Designing a minibinder against complexin-2

This site on complexin-2, from Bacillota, asks a binder to do two chemical jobs at once. Its helices and loops present aromatic and aliphatic side chains, which are best hidden from water, beside lysines and an arginine, which need water or a polar partner.

Target sequence: MNKNVQIPTELFYNLLKYFYTEEPTEELYKEIKISLKNKLDQMVKHDLYTQFKTANSIQEREEARQKYLNKIGINDNFRW

Starting binder, 86 residues: SLDNLSIEQLAELIKKLKEVFIALVKKAAKEGKLSKYEEVDYLNEVDNISKVARKIAKAGDKQQLKALIEFLEDAEEDLIEYVAQQ

This is the structural model for those sequences.
């Protein structure tokens, strides 16, 4: 298992600003929260896509594919 | 940002991403990093996505085109990672 997670450099600097400045603002906090949520969403999508490509059975593959398509927001009528 | 692109521009981006993906699949297959079955599976997926992209463009649904772009970007990233492990 990887012990490290890559994050955008801007998120890293915003975290430093928030925790190591005298006046962390509500605006900075909201910006960090959004960036963290976006990173978590990215990680979930990647995991679902990997499960889709590496599943051991047809049923598991289809279940992961549907979860992935749901996550990225493809409507049922546009699925393949 | 994809929000400012027209339906035509989004469809064109999908075509370009598809061409890049196909090139990556064929390169990996030529280098022996994909089996013939894997290569066919990837190419069939892209063909299905092309058909769906045309349906979505006819429907005028920009959000669905943006979702397909996200799929292609995720697929490309995963392919690069997978091939690197072979």
């Amino acid at each position: 298992m990887n012990k490290n997670v890559q994050i955008p450099t801007e998120l890293f600097y915003n975290l430093l600003k928030y925790f190591y400045t005298e006046e962390p603002t509500e605006e900075l906090y909201k910006e960090i929260k959004i960036s963290l949520k976006n990173k978590l969403d990215q990680m979930v999508k990647h995991d679902l896509y990997t499960q889709f490509k590496t599943a051991n059975s047809i049923q598991e593959r289809e279940e992961a594919r549907q979860k992935y398509l749901n996550k990225i927001g493809i409507n049922d009528n546009f699925r393949w | 940002s994809l929000d400012n692109l027209s339906i035509e521009q989004l469809a064109e981006l999908i075509k370009k991403l598809k061409e890049v993906f196909i090139a990556l699949v064929k390169k990996a297959a030529k280098e022996g990093k994909l089996s013939k079955y894997e290569e066919v599976d990837y190419l069939n997926e892209v063909d299905n996505i092309s058909k769906v992209a045309r349906k979505i463009a006819k429907a005028g649904d920009k959000q669905q085109l943006k979702a397909l772009i996200e799929f292609l970007e995720d697929a490309e990233e995963d392919l690069i990672e997978y091939v690197a492990q072979q």

The binder faces the site with its second and third helices. Every mutation is in the binder, and each mutant is built from and compared with the baseline, the best design so far. All structures and outcomes here come from computation, not from measured affinities.

1. What does E45K+F71A do, changing helices 2 and 3 together? Prediction: the mutant binds far worse and has no reliable placement. In the baseline, E45 hydrogen-bonds to target W80, while F71 nestles among target Y49, F52, Y68, L69, I72 and W80. Either the charge reversal or the missing ring could be responsible.

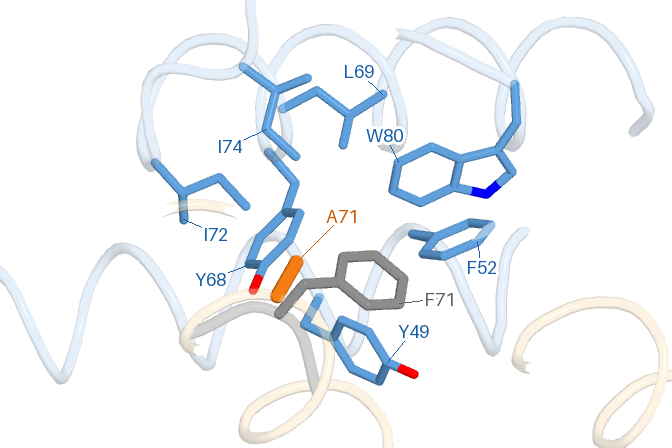
F71A overlaid on the earlier pose near target Y49, Y68 and W80, with the old side chain gray, the new one orange and target residues blue. Each close-up shows one of several predicted models, with close polar atoms joined by dashes; the discussion ignores those that don't recur across predictions.

2. How does K55W, in helix 2, fare? Prediction: it is harmful. The lysine lies against target F78, and the tryptophan touches both F78 and N77. The added contact brings no benefit, perhaps because the rigid ring fits less easily than a flexible chain.

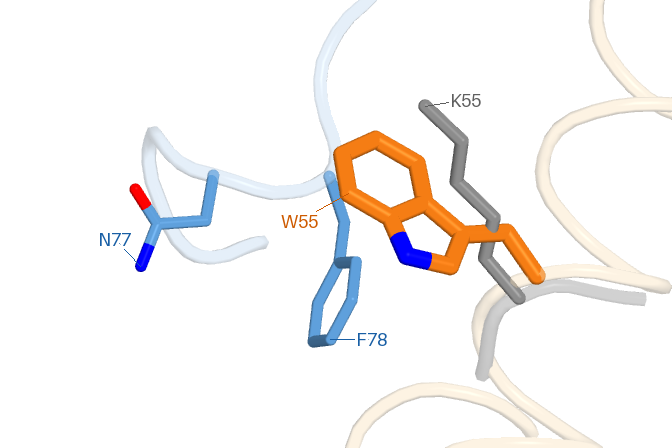
K55W beside target N77 and F78.

3. What follows from Y82R, late in helix 3? Prediction: the mutant binds better and becomes the baseline. The tyrosine has no lasting target contact, and the arginine only grazes target T54, too little to explain the gain.

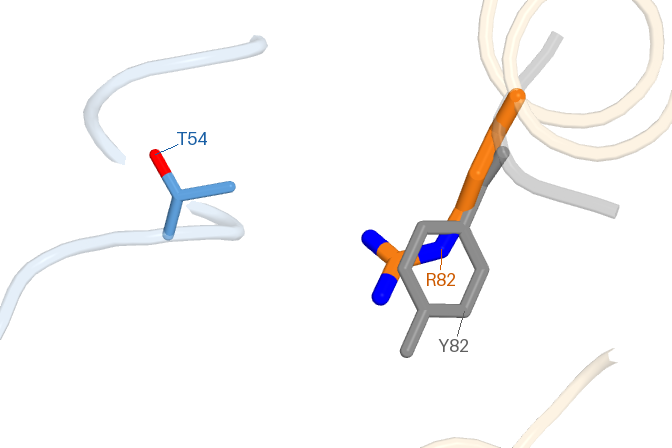
Y82R near target T54.

4. What about I56Y+F71M? Prediction: the pair is very harmful, leaving the complex uncertain. Baseline I56 rests on target F78, and F71 fills the hydrophobic cluster around target Y68. Tyrosine may crowd the first spot, or methionine may substitute poorly for a flat ring in the second.

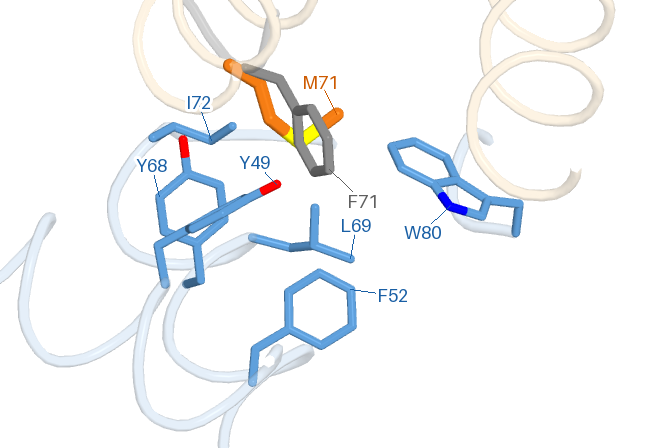
F71M overlaid on the earlier pose, among target Y49, F52, Y68, L69, I72 and W80.

5. Does E45S change anything? Prediction: binding is worse. The glutamate lies against target F52 and W80 and hydrogen-bonds to the latter, whereas serine, probably too short, holds no steady contact. Binder L68 also loses target I74, and binder D78 loses its hydrogen bond to target T50.

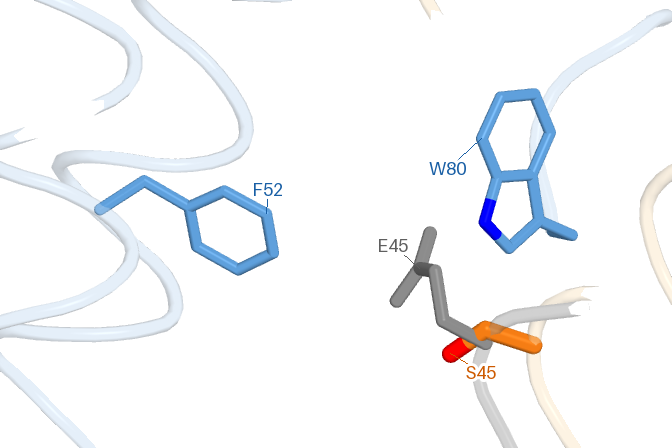
E45S with target F52 and W80.

6. What is the effect of L68E, in helix 3? Prediction: the mutant binds much worse, with no dependable binding geometry. The leucine sits against target I74 and W80. A carboxylate there would probably have to shed water without gaining a compensating charge.

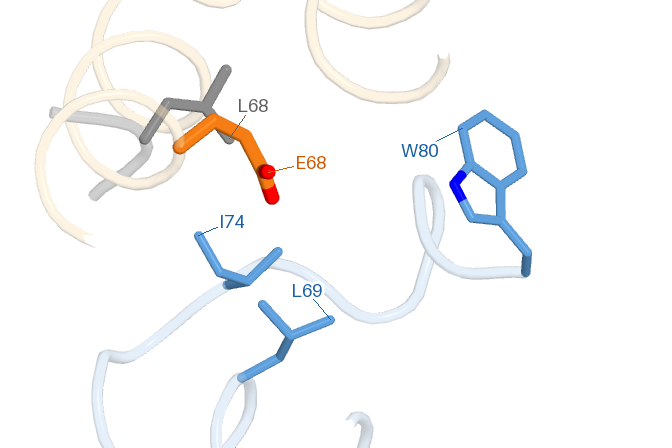
L68E with target L69, I74 and W80.

7. How does F71Q compare with the baseline? Prediction: it is very harmful, and the binder's position becomes unclear. This single mutation isolates the phenylalanine that touches target Y49, Y68, L69, I72 and W80. A polar amide presumably cannot replace its broad nonpolar face.

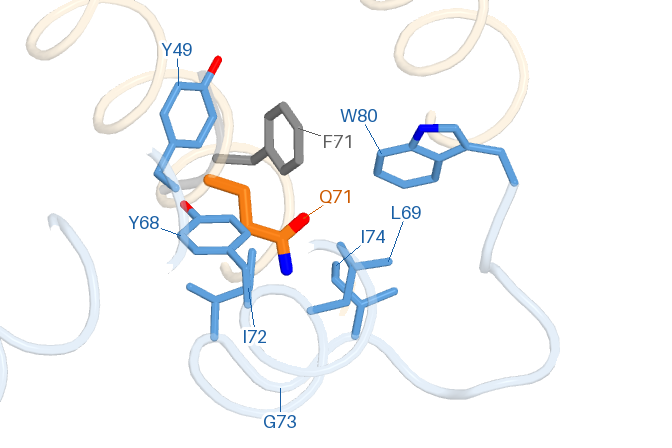
F71Q overlaid on the earlier pose, near target Y49, Y68, L69, I72 and W80.

8. And F71K? Prediction: binding is again far worse, without a trustworthy arrangement. Lysine has a hydrocarbon stem, but it lacks the ring and would bring a charge into the same hydrophobic cluster, a likely double penalty.

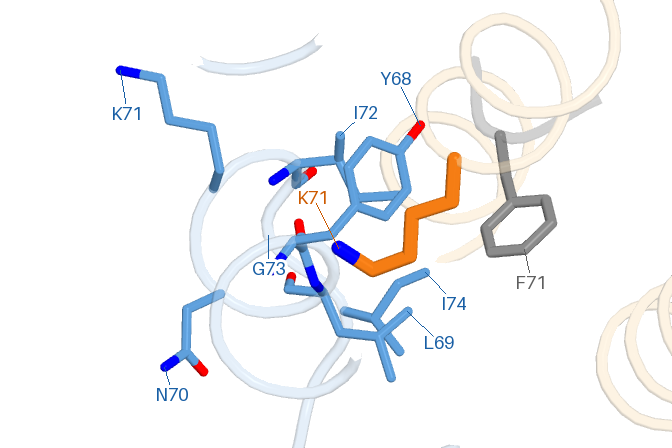
F71K overlaid on the earlier pose, beside target Y68, L69, I72 and I74.

9. What happens with V52A, in helix 2? Prediction: it is helpful and joins the baseline. Valine touches target F78 and W80, while alanine keeps only W80. Binder E45 gains a hydrogen bond to target Y49, and binder D74 also meets that ring, though other contacts go, including binder L68 with target W80. The smaller side chain may let the helices settle differently.

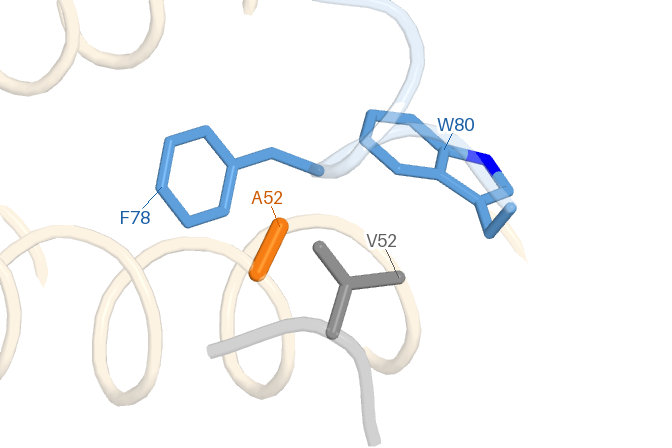
V52A with target F78 and W80.

10. Where does D41H, also in helix 2, lead? Prediction: the mutant binds far worse. Aspartate forms salt bridges with target K53 and R61. Histidine, mostly uncharged, merely leans on target F52 and K53, and binder E45 loses its links to target Y49 and K53. This basic patch appears to need a negative partner.

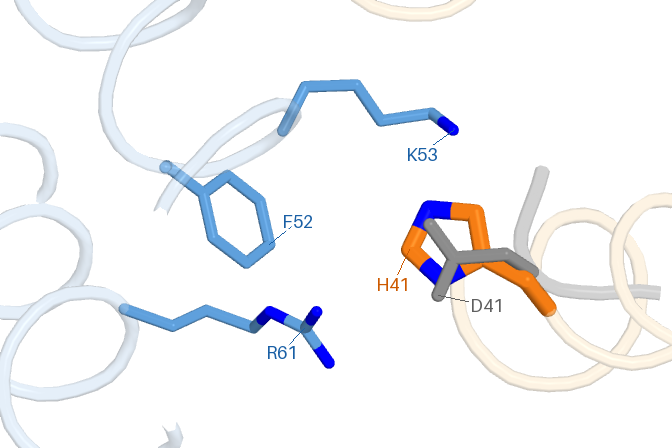
D41H with target F52, K53 and R61.

11. Does A57V matter? Prediction: it is harmless but no improvement, so it is not kept. Neither side chain steadily touches the target, and small contact shifts elsewhere have little net effect.

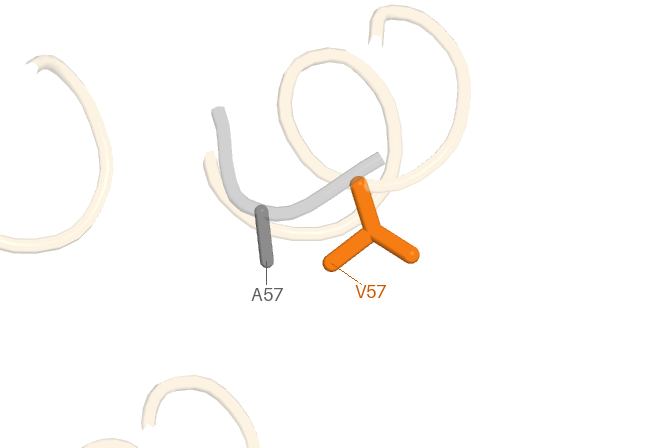
A57V, with no target residue close enough to draw.

12. What comes of the neighboring I56V? Prediction: the mutant binds better and is the new baseline. Both side chains touch target F78. Elsewhere, binder Q64 regains a hydrogen bond to the backbone of target G73 and binder L68 returns to target W80, while binder D41 loses target R61. Similar gains accompany A57V without benefit, so the cause is unclear.

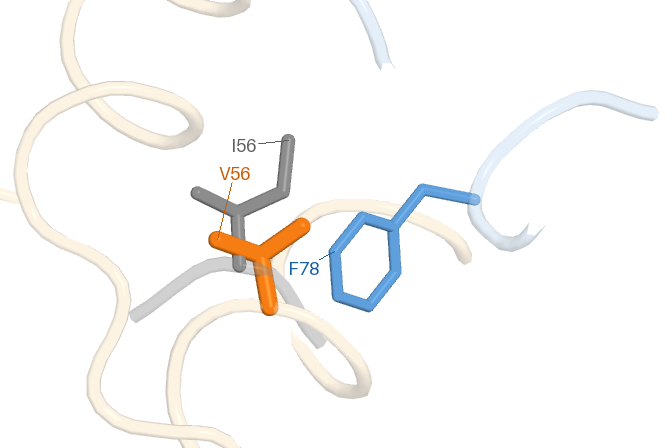
I56V against target F78.

13. How does F71Y+E77Y, both in helix 3, turn out? Prediction: the pair is helpful, and both mutations are carried forward. Y71 keeps the phenylalanine's ring contacts except target F52. Y77 lies against target H46, which the glutamate only brushes. Binder D41 recovers its salt bridge to target R61, while binder D74 loses one to target K45. Neither mutation can be credited alone.

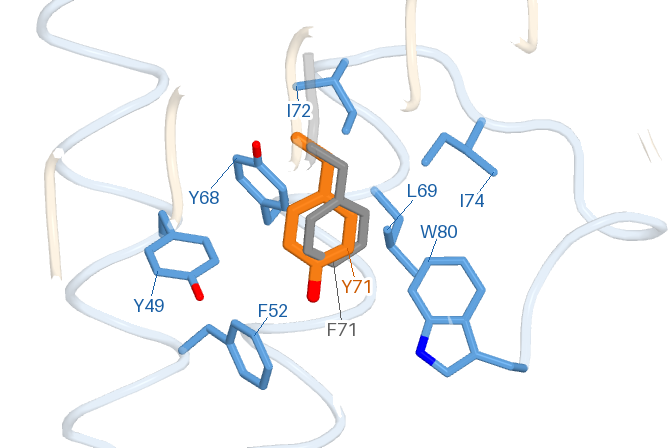
F71Y among target Y49, F52, Y68, L69, I72 and W80.

14. What does Y71A+A75G bring? Prediction: the mutant binds far worse and cannot be placed with confidence. It removes the ring from the hydrophobic cluster and the methyl group that touches target Y49. Losing the ring fits the earlier results, but glycine may also loosen the helix.

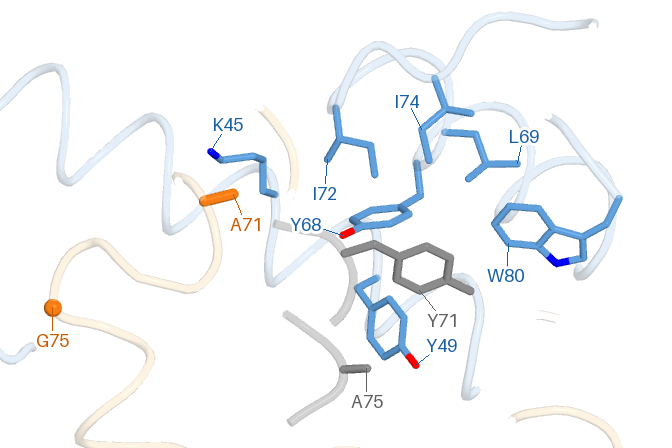
Y71A+A75G overlaid on the earlier pose, near target Y49, Y68, I72 and W80.

15. What of E45N+E70Y? Prediction: it is very harmful, with no clear bound structure. In the baseline, E45 hydrogen-bonds to target Y49 and pairs with target K53, while E70 pairs with target K45. Both replacements are neutral, so lost salt bridges are a plausible cause, though their shares are unknown.

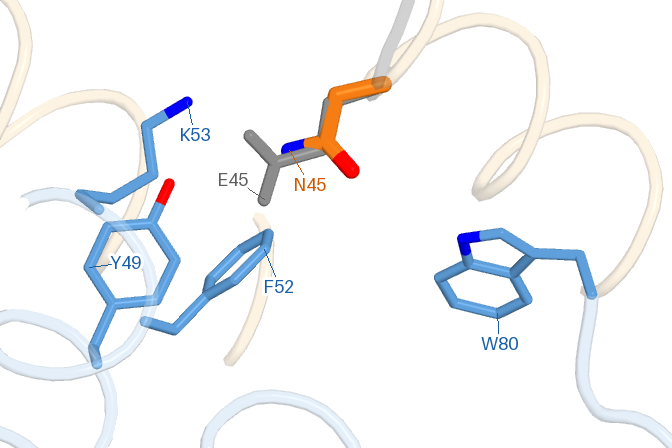
E45N with target Y49, F52, K53 and W80.

16. How does L68Y do? Prediction: binding is much worse, and the docking is unresolved. Tyrosine is bulkier than leucine and ends in a hydroxyl. Taken with L68E, this suggests that the space beside target I74 and W80 suits a medium-sized, fully nonpolar side chain.

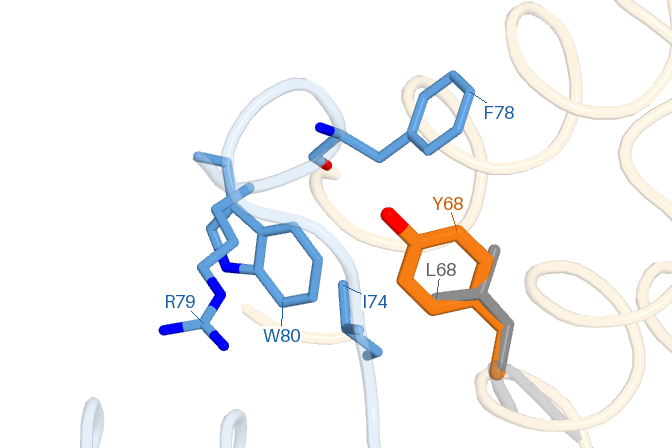
L68Y overlaid on the earlier pose, near target I74, F78 and W80.

17. What if V56I restores the original residue? Prediction: binding is essentially unchanged, and valine stays. Both residues touch target F78. Valine's earlier advantage does not reappear in this baseline, so it may depend on the surrounding sequence.

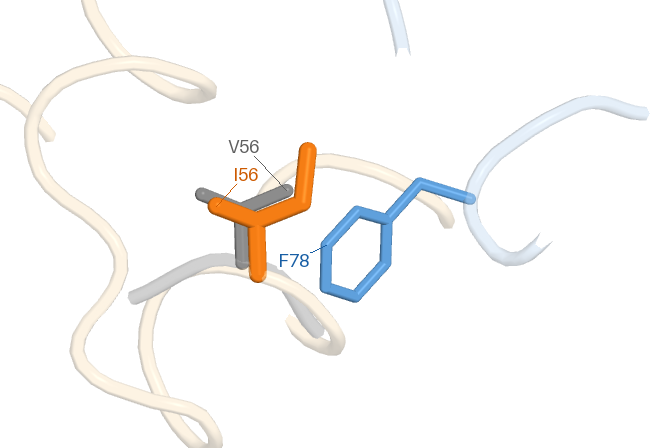
V56I against target F78.

18. What is the result of Y37F, in helix 2? Prediction: it is neutral and is not adopted. Tyrosine just skims target R61, and phenylalanine has no steady contact, so the hydroxyl seems to contribute little.

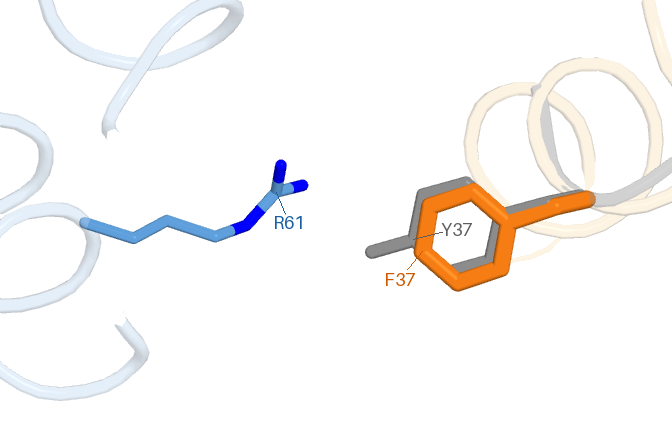
Y37F near target R61.

19. What does N48F do in the same helix? Prediction: the mutant binds about as well as the baseline, which stands. Asparagine and phenylalanine both lie against target W80, and the extra ring brings no evident reward.

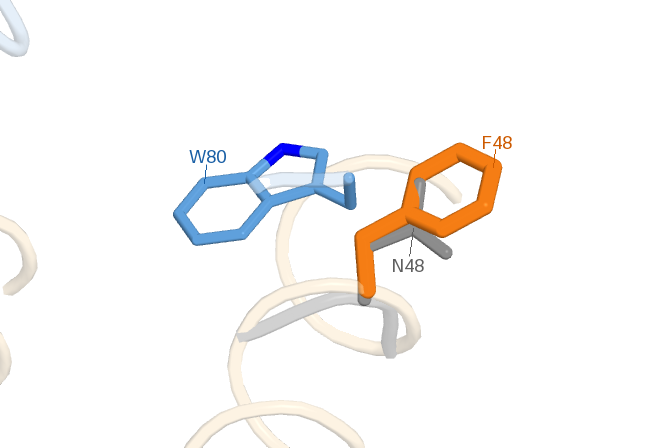
N48F beside target W80.

The best design overall is mutant 13, carrying V52A+I56V+F71Y+E77Y+Y82R. It is predicted to bind far better than the starting binder, with a confidently modelled interface.

Final binder: SLDNLSIEQLAELIKKLKEVFIALVKKAAKEGKLSKYEEVDYLNEVDNISKAARKVAKAGDKQQLKALIEYLEDAEYDLIERVAQQ

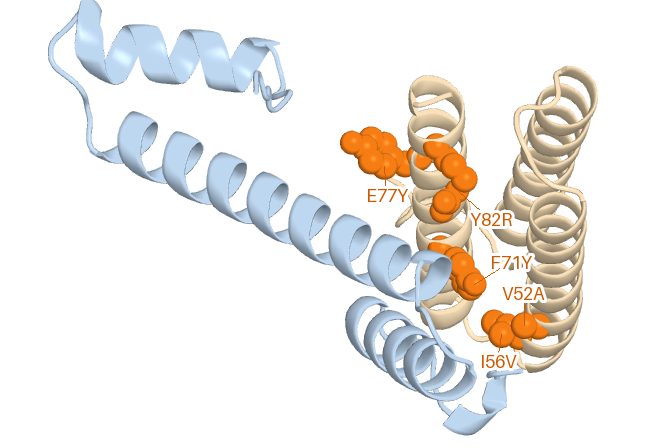
The final complex, with the target pale blue, the binder pale orange and side chains that differ from the start as orange spheres.

What does this target want? The predictions favor a hydrophobic center built on an aromatic ring, phenylalanine or tyrosine, at binder position 71, among target Y49, Y68, L69, I72 and W80. Next to it they favor leucine at binder position 68, against target I74 and W80. Along helix 2, modest nonpolar side chains suit the target's rings: alanine at 52 for W80, and valine or isoleucine at 56 for F78.

Around that center, the predictions favor acidic residues: binder D41 facing target K53 and R61, and binder E45 reaching target Y49 and K53. Binder E70 pairs with target K45, though it is never changed alone. Binder R82 is favored for unclear reasons, and Y77 only as part of a pair. Binder positions 37, 48 and 57 tolerate the substitutions tried.

The changes to avoid, by these predictions, are losing the ring at binder position 71, putting charge or a bulky ring at 68, replacing the acids at 41 and 45, and placing tryptophan at 55.